Side-chain replacements in an antibody Fv directed at alpha-ribazole phosphatase

The target was alpha-ribazole phosphatase from Enterobacterales.

Target sequence: MRLFLVRHGQTEANLSGVFCGTTDVHLTEIGVAQARQVADWLKDIDFTSAACSGLARAKQTADIVLQSHALTAVPDTTLNEMHFGDWEMRHHRDLQREDAENWAAWVADWQHARPTAGESFPEFSMRIERAAQALLTQNNVQGNHLWVAHQGALSLLLAKLLAMPAAAMWHFHFEQGTYSVLDIQDGCVTLRAFNQRTSWQLESRE

Starting Fv, numbered sequentially along each chain: VH: EVTLKESGPALVKPTQTLTLTCTFSGFVPNKLGIEDGWIRQPPGKALEWLANINLDDIKHYNPSLKNRLTISKDTSKNQVVLTMTNMDPVDTATYYCARAQIGTFYVWGQGTMVTVSS VL: DIQMTQSPSSLSASVGDRVTITCLASEDIKGDVAWYQQKPGKAPKLLIYAADNLQSGVPSRFSGSGSGTDYTLTISSLQPEDFATYYCQQYRYYVYTFGGGTKVEIK

Here is the predicted structure of the unmutated complex.
């Protein structure tokens, strides 16, 4: 299979620099324009299936990217961003003072920590692992597939698909208004392109 | 560890456009709240913040200079670029690039002297 | 813009003295204050962030305190290497602003 990964377009939460997990913010005008640019680059790709996270910003992005396709993305909550609990819509500088103990625990060891009343990293990692294993264990899946999700979910998914430690997710910054491409065949994953800003040219010779 | 180096030093004439580059090297494992920016210091005077850019290309400018400043990234060269138009002798200063985490500049370049004279 | 009024503009002290530098913000900045040390001909160095948190590698004789609009940098026992200019900076709101600086001279 060939998997196209897209991070949702810009939201007000991105502009204000707050934590945004399950809080259901919408795209800005710039976020819509970013999604339209990706739509133009992918307009000639025949997608067999599409999925997005259950969050509005991912669904809006997916709807725009697929605007010239006879296909609607299926919401999948396993692709949601990490739930930040009481940290939702708060800036990290405020959390240093207002939730100092849990903030310090997160900074010291994010892989074992939990945002207050939120999803722990192990819980987040387990559901992303399930999504990764579903891709790796599929047989005879062919064609082009679109997944629209979030920075944390996509970076962790990519690290897991490439058999890397979870900390490798920090090496993968998914840019808004781009797409990335993976080939997955017989459990072998190849990163073909990352943060592309041009029409996709299908040149498969395997 | 991250290191930063400014281009320069530079001698520019009044009304000319200044272009400064900051080249980054090293790895940052935790990218939460990371911004790259420019601060200047006229000889014998206080520090003045000019501009910042984050990983999502969100930009902020000193409002008193906003119409003269442009900040951008050149990811192909690991560079952050500052352009300042219509230079004047009062803009003579040492220009620093710096990396902020959560608004605090924890790593600085050595600075580059920019002299504006006819 | 948030103005940061730093005092004194300069001071002289002996080795071993307790030195206090103050910074007054024009409005409540909720502890979003950093302190920098700058030696002649060198780039600034971060000492304190979030009003009272010591940056890694900074000697424990440096400390920060304050809340609301009033913030203080303290050097508990001045050393010869502490000859420098000190700047406060607020980062609660853009535009980020620095204090005017305090030059510390050793007698």
């Amino acid at each position: 299979m060939r998997l196209f990964l897209v991070r949702h377009g810009q939201t007000e939460a991105n502009l204000s620099g707050v934590f945004c997990g399950t809080t259901d913010v919408h795209l800005t005008e710039i976020g819509v324009a970013q999604a339209r640019q990706v739509a133009d680059w992918l307009k000639d790709i025949d997608f067999t299936s599409a999925a997005c996270s259950g969050l509005a910003r991912a669904k809006q992005t997916a709807d725009i990217v697929l605007q010239s396709h006879a296909l609607t993305a299926v919401p999948d909550t396993t692709l949601n961003e990490m739930h930040f609990g009481d940290w939702e819509m708060r800036h990290h500088r405020d959390l240093q003072r207002e939730d100092a103990e849990n903030w310090a625990a997160w900074v010291a060891d994010w892989q074992h920590a939990r945002p207050t009343a939120g999803e722990s990293f192990p819980e987040f990692s387990m559901r992303i692992e399930r999504a990764a294993q579903a891709l790796l264990t599929q047989n005879n899946v062919q064609g082009n597939h679109l997944w629209v999700a979030h920075q944390g979910a996509l970076s962790l998914l990519l690290a897991k698909l490439l058999a890397m430690p979870a900390a490798a997710m920090w090496h993968f910054h998914f840019e808004q208004g781009t797409y990335s491409v993976l080939d997955i065949q017989d459990g072998c994953v190849t990163l073909r392109a990352f943060n592309q800003r041009t029409s996709w040219q299908l040149e498969s010779r395997e | 560890e991250v290191t930063l180096k400014e281009s320069g030093p530079a001698l520019v004439k009044p009304t000319q456009t200044l272009t400064l580059t900051c080249t980054f090297s090293g790895f940052v494992p935790n990218k939460l709240g990371i911004e790259d920016g420019w601060i200047r210091q006229p000889p014998g005077k206080a520090l003045e913040w000019l501009a910042n850019i984050n990983l999502d290309d969100i930009k902020h400018y000193n409002p008193s200079l906003k119409n003269r400043l442009t900040i951008s990234k050149d990811t192909s060269k690991n560079q952050v670029v500052l352009t300042m138009t219509n230079m004047d002798p009062v803009d003579t200063a040492t220009y620093y690039c710096a990396r902020a985490q959560i608004g605090t500049f924890y790593v600085w370049g050595q600075g580059t002297m920019v002299t504006v004279s006819s | 813009d948030i103005q940061m009024t730093q005092s004194p503009s300069s001071l002289s002290a002996s080795v071993g003295d307790r030195v206090t530098i103050t910074c007054l913000a024009s409005e409540d900045i909720k502890g979003d204050v950093a302190w920098y040390q700058q030696k002649p001909g060198k780039a600034p160095k971060l000492l304190i962030y979030a009003a009272d948190n010591l940056q890694s590698g900074v000697p424990s004789r440096f400390s920060g305190s304050g809340s609301g609009t009033d913030y203080t940098l303290t050097i508990s026992s001045l050393q010869p290497e502490d000859f420098a200019t000190y700047y406060c900076q607020q980062y609660r709101y853009y535009v980020y602003t620095f204090g005017g600086g305090t030059k510390v001279e050793i007698k």

None of these binders was made or assayed, and all structures and binding effects are predictions.

The first step, heavy Asp56Tyr in CDR-H2, was predicted to weaken affinity for the target. A small acid gave way to a bulky aromatic, but neither Fv could be placed reliably on the target, so no contact explained the loss. The starting Fv remained the working design, the best so far and the basis for the next step.

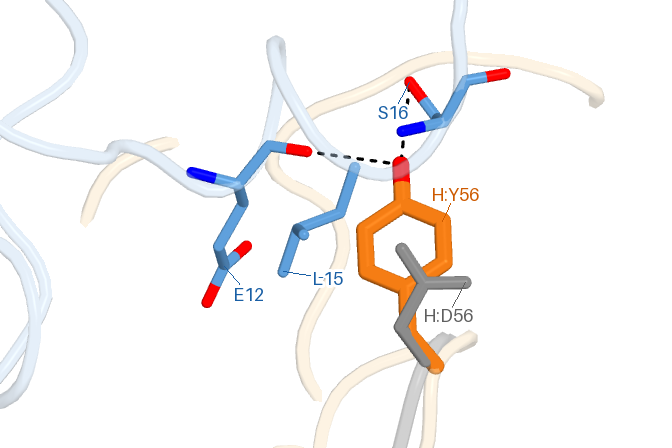
Heavy Asp56Tyr near target Glu12, Leu15 and Ser16, with the earlier binder superposed on the new pose (old side chain gray, new orange, target residues blue). The close-ups each come from a single predicted structure, whose polar contacts are dashed; the discussion ignores those that don't recur across predictions.

Heavy Asp56Thr made the binder inferior to the working design in predicted binding. The binding mode again stayed uncertain. Because threonine is small, bulk alone seemed unlikely to explain both losses at this position.

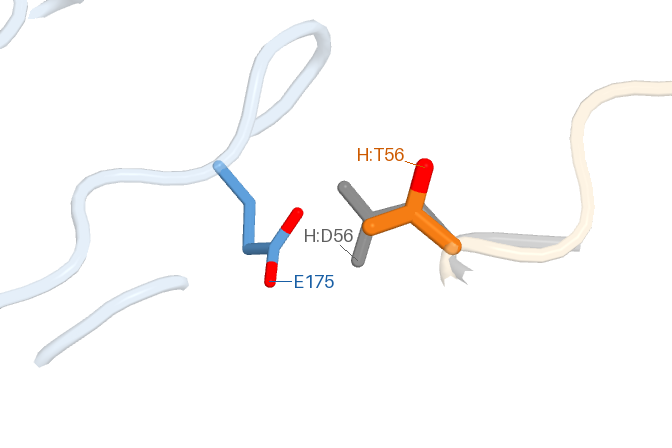
Heavy Asp56Thr near target Glu175, with the earlier binder superposed on the new pose.

The heavy Leu55Glu variant was expected to associate with the target about as readily as the working design. Exchanging a hydrophobic CDR-H2 side chain for an acid left the interface unresolved, and leucine was kept.

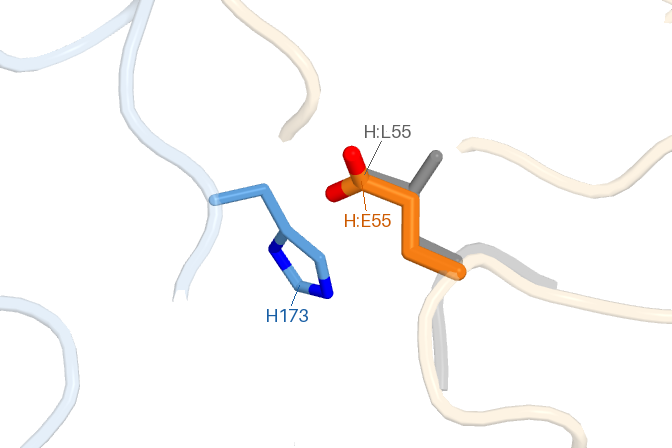
Heavy Leu55Glu beside target His173.

According to the prediction, light Lys30Gln bound worse than the working design. It removed a positive charge from CDR-L1, but the models were too uncertain to assign that charge a partner.

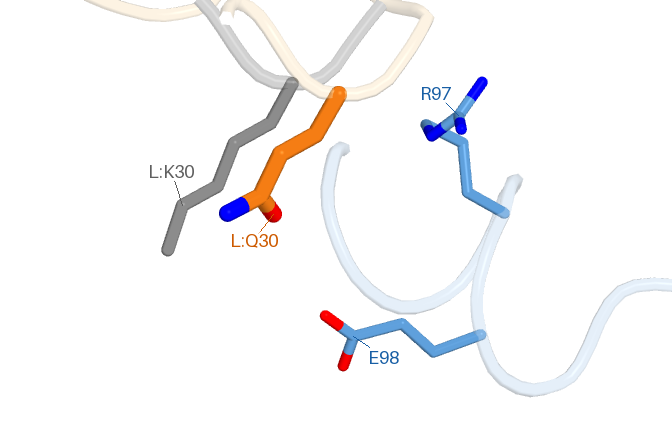
Light Lys30Gln with target Arg97 and Glu98.

Computationally, light Ala50His compared unfavorably with the working design. It added a polar ring to a small CDR-L2 residue, and no dependable contacts were available to explain the result.

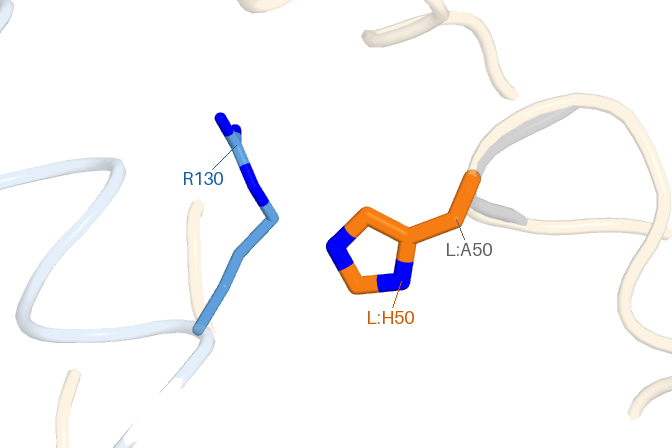
Light Ala50His near target Arg130, with the earlier binder superposed on the new pose.

Light Arg92Leu lowered the predicted affinity. A long, charged CDR-L3 side chain became shorter and hydrophobic, although what this cost at the still undefined interface was unclear.

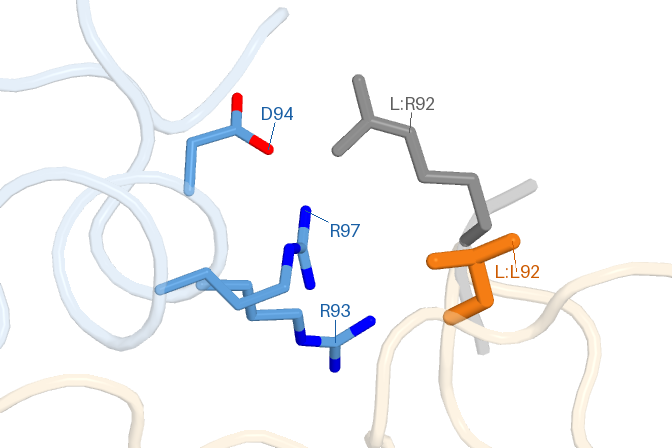
Light Arg92Leu with target Arg93, Asp94 and Arg97.

Heavy Phe27His gave a binder modelled as inferior to the working design. Histidine kept a ring in CDR-H1 but made it smaller and more polar. A need for hydrophobic surface was plausible, though no trustworthy complex supported the inference at this stage.

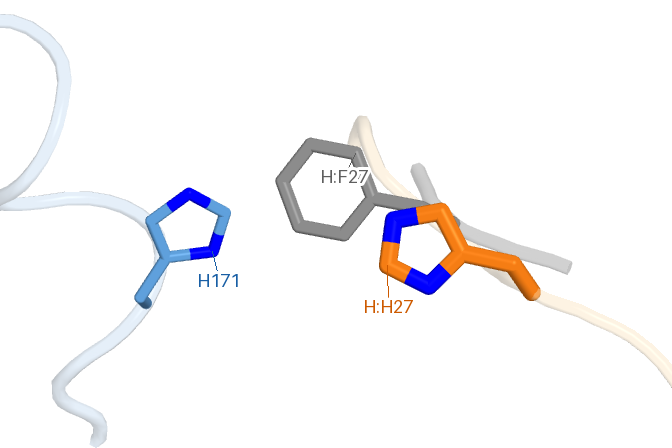
Heavy Phe27His beside target His171.

The heavy Asp56Ser variant was predicted to associate less readily than the working design, which was still the starting Fv. Its placement was also unreliable. Tyrosine, threonine and serine had all removed the carboxylate, suggesting that the acidic group itself mattered.

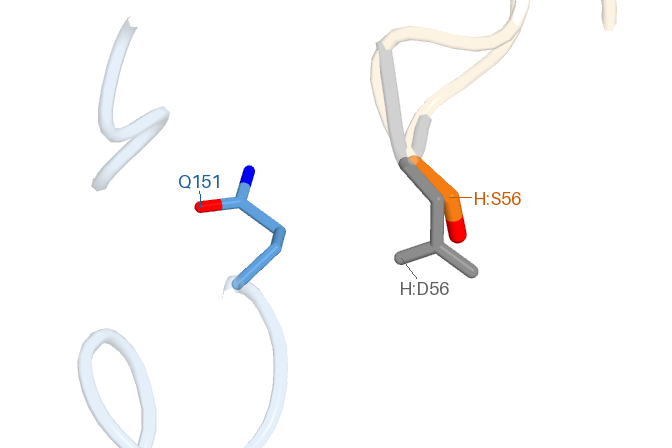
Heavy Asp56Ser near target Gln151, with the earlier binder superposed on the new pose.

Heavy Ile102Phe, in CDR-H3, was predicted to bind better than the working design and was carried forward. The Fv now took up a well-defined position, with the phenyl ring resting against target His92 and Trp103. A flat aromatic side chain probably complemented these rings better than branched isoleucine could.

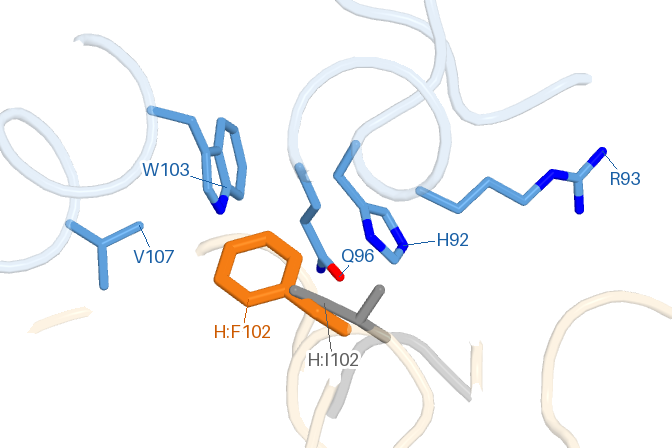
Heavy Ile102Phe among target His92, Arg93, Gln96, Trp103 and Val107.

Heavy Phe27Ser compared unfavorably with the new working design in computed binding. The phenylalanine had lain against target Trp170 and His171, whereas the serine variant could no longer be placed with confidence. Together with the histidine result, this suggested that the position needed a large, nonpolar ring.

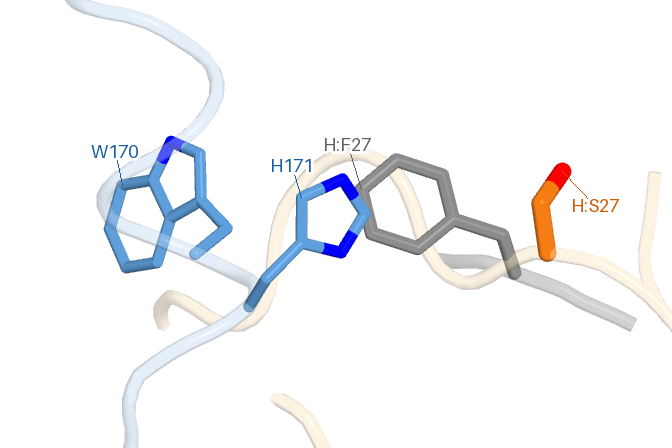
Heavy Phe27Ser with target Trp170 and His171.

Heavy Val28Ile left the predicted affinity essentially unchanged and was not retained. Both side chains only grazed target Trp170, so an extra methyl group at this CDR-H1 position apparently had little to engage.

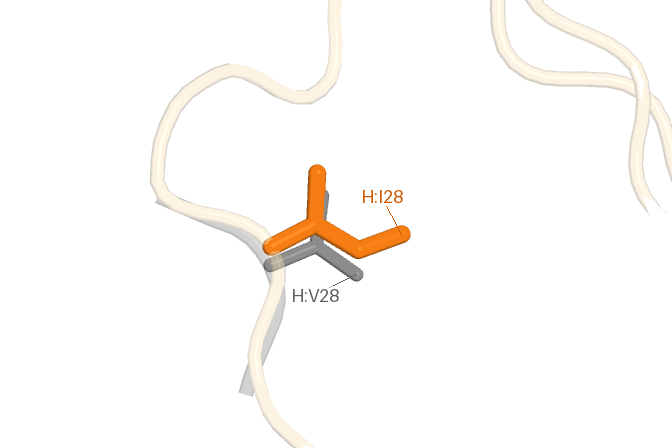
Heavy Val28Ile in close-up, with no target residue near enough to be drawn.

Light Tyr93Thr, in CDR-L3, made the binder superior to the working design in predicted binding and was adopted. The tyrosine had made no consistent contact, and threonine merely brushed target Arg93. Nearby, however, light Tyr94 gained a hydrogen bond and packing with target His91, and light Asp32 settled against target Arg93. The smaller residue may have allowed the light-chain loops to seat more closely.

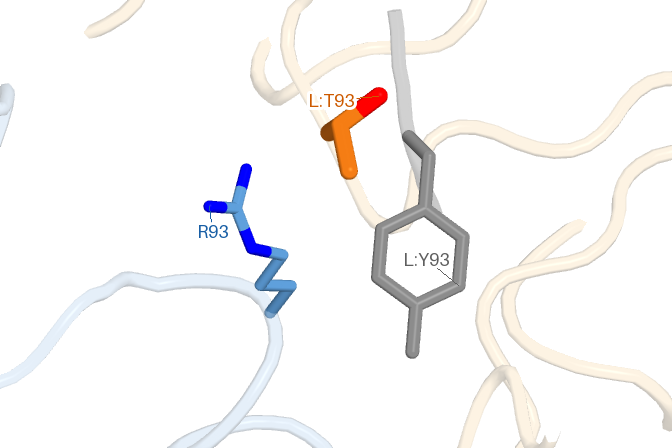
Light Tyr93Thr beside target Arg93.

The heavy Leu32Tyr variant was expected to associate more readily than the working design and took its place. In CDR-H1, leucine had contacted target Trp106 and Trp170. Tyrosine kept both and also reached target Phe19 and Phe84, while heavy Phe102 came against target Trp106. Fuller occupation of this aromatic cluster presumably outweighed the accompanying loss of a salt bridge between light Asp32 and target Arg97.

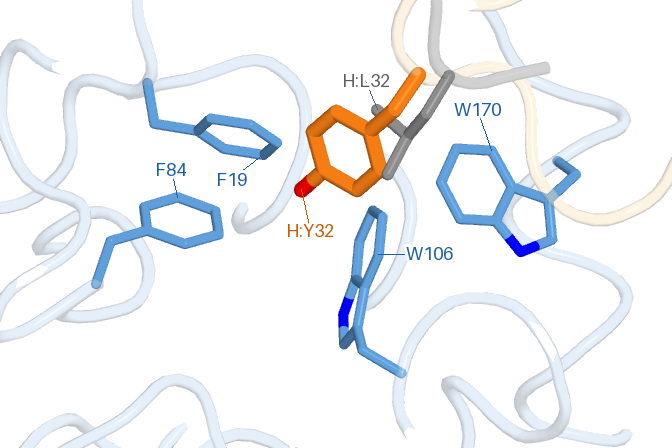
Heavy Leu32Tyr among target Phe19, Phe84, Trp106 and Trp170.

According to the prediction, heavy Ile58His bound far worse than the working design. This CDR-H2 isoleucine had rested on target Leu15. Histidine kept that contact and added target Asn14, and the salt bridge from light Asp32 to target Arg97 returned, so the contacts alone did not explain the large loss. One possibility was that a polar ring was costly to bury against leucine.

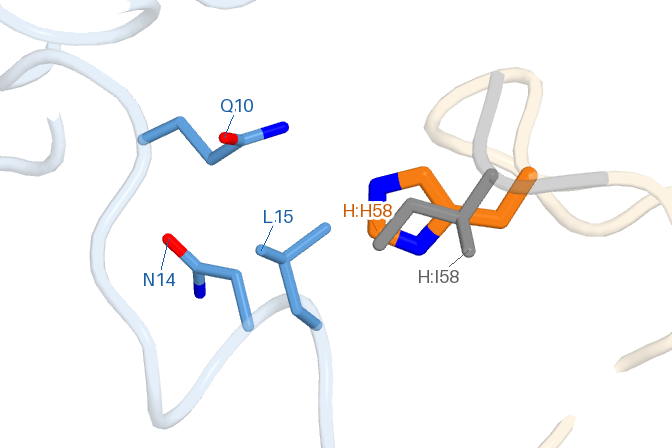
Heavy Ile58His with target Gln10, Asn14 and Leu15.

Computationally, light Gly31Ser bound comparably to the working design. Glycine at this CDR-L1 position had no persistent partner, and serine made only glancing contact with target Arg97. The site appeared peripheral, and glycine was kept.

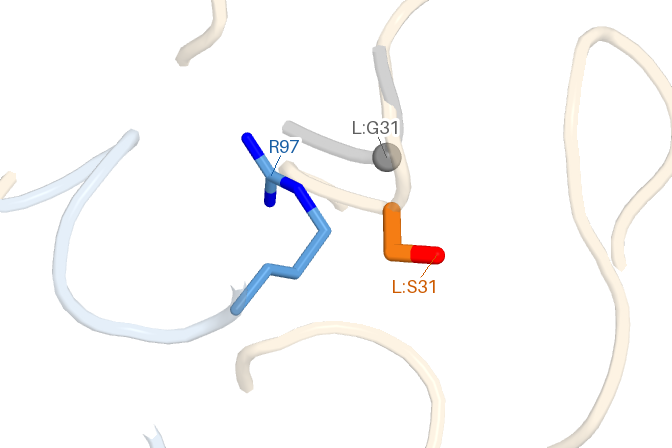
Light Gly31Ser beside target Arg97.

Light Asp32Ser, also in CDR-L1, improved the predicted affinity and was carried forward. The aspartate had lain against target Arg93 but formed no salt bridge to the target in the working design. Serine scarcely reached that arginine, and light Arg92 packed against it instead. Removing a poorly paired charge may have lowered the cost of shedding water or made room for the neighboring loop.

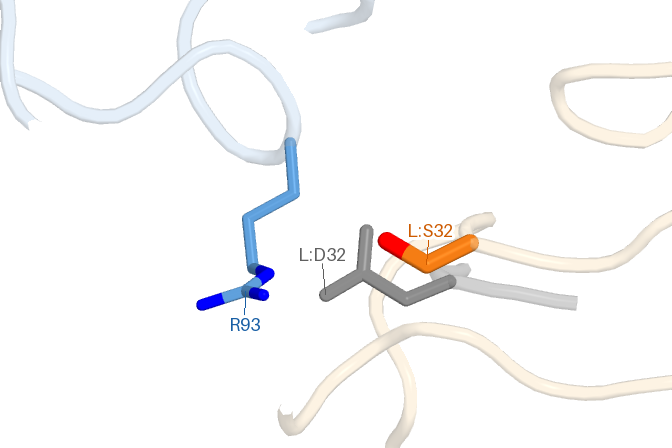
Light Asp32Ser beside target Arg93.

Heavy Asp56Tyr, repeated on this background, made the binder far inferior to the working design in predicted binding. Here the aspartate formed a salt bridge with target Arg7 and a hydrogen bond to target His173, and with tyrosine the binding mode became uncertain. Loss of this charge pairing would also fit the earlier tyrosine, threonine and serine results, although those models could not confirm it.

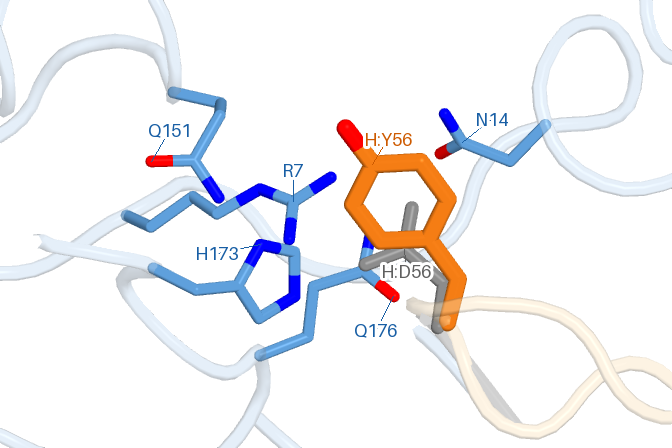
Heavy Asp56Tyr with target Arg7, Asn14, Gln151, His173 and Gln176, the variant superposed on the earlier design's pose.

The best design overall combined heavy Leu32Tyr/Ile102Phe with light Asp32Ser/Tyr93Thr. It was predicted to bind far better than the starting Fv, through a confidently modelled interface.

Final Fv: VH: EVTLKESGPALVKPTQTLTLTCTFSGFVPNKYGIEDGWIRQPPGKALEWLANINLDDIKHYNPSLKNRLTISKDTSKNQVVLTMTNMDPVDTATYYCARAQFGTFYVWGQGTMVTVSS VL: DIQMTQSPSSLSASVGDRVTITCLASEDIKGSVAWYQQKPGKAPKLLIYAADNLQSGVPSRFSGSGSGTDYTLTISSLQPEDFATYYCQQYRTYVYTFGGGTKVEIK

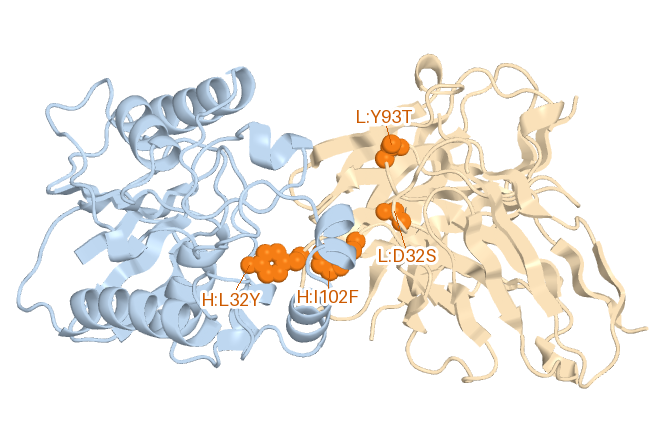
The whole final complex, with the target pale blue, the binder pale orange and the side chains that differ from the start as orange spheres.

Taken together, the predictions favored aromatic side chains against the target's aromatic surfaces. In the final model, heavy Phe27 met target Trp170 and His171, heavy Tyr32 met target Phe84, Trp106 and Trp170, and heavy Phe102 met target His92, Trp103 and Trp106. Heavy Pro29 and Lys31 added hydrogen bonds to target Trp170, and heavy Asn30 lay on target Trp110, although these positions were never varied. In CDR-H2, the models preferred aspartate at heavy position 56, paired with target Arg7 and His173, and hydrophobic isoleucine at heavy position 58, against target Leu15. Heavy Leu55 hydrogen-bonded to target His173 through its backbone, which may explain why it had tolerated glutamate.

On the light chain, the predictions favored small, neutral, polar residues at positions 32 and 93, with their neighbors carrying the interface. Light Tyr91 engaged target His92 and Gln96, light Tyr94 engaged target His91, and light Arg92 lay along target Arg93 while forming a salt bridge with target Asp94. Light Lys30 and Arg92 both sat near target arginines, yet the neutral replacements tried on the starting Fv fared worse, so like charges alone were a poor reason for a change. The models also argued against removing the acid at heavy position 56, placing polar residues at heavy positions 27 or 58, and enlarging light Ala50 to histidine.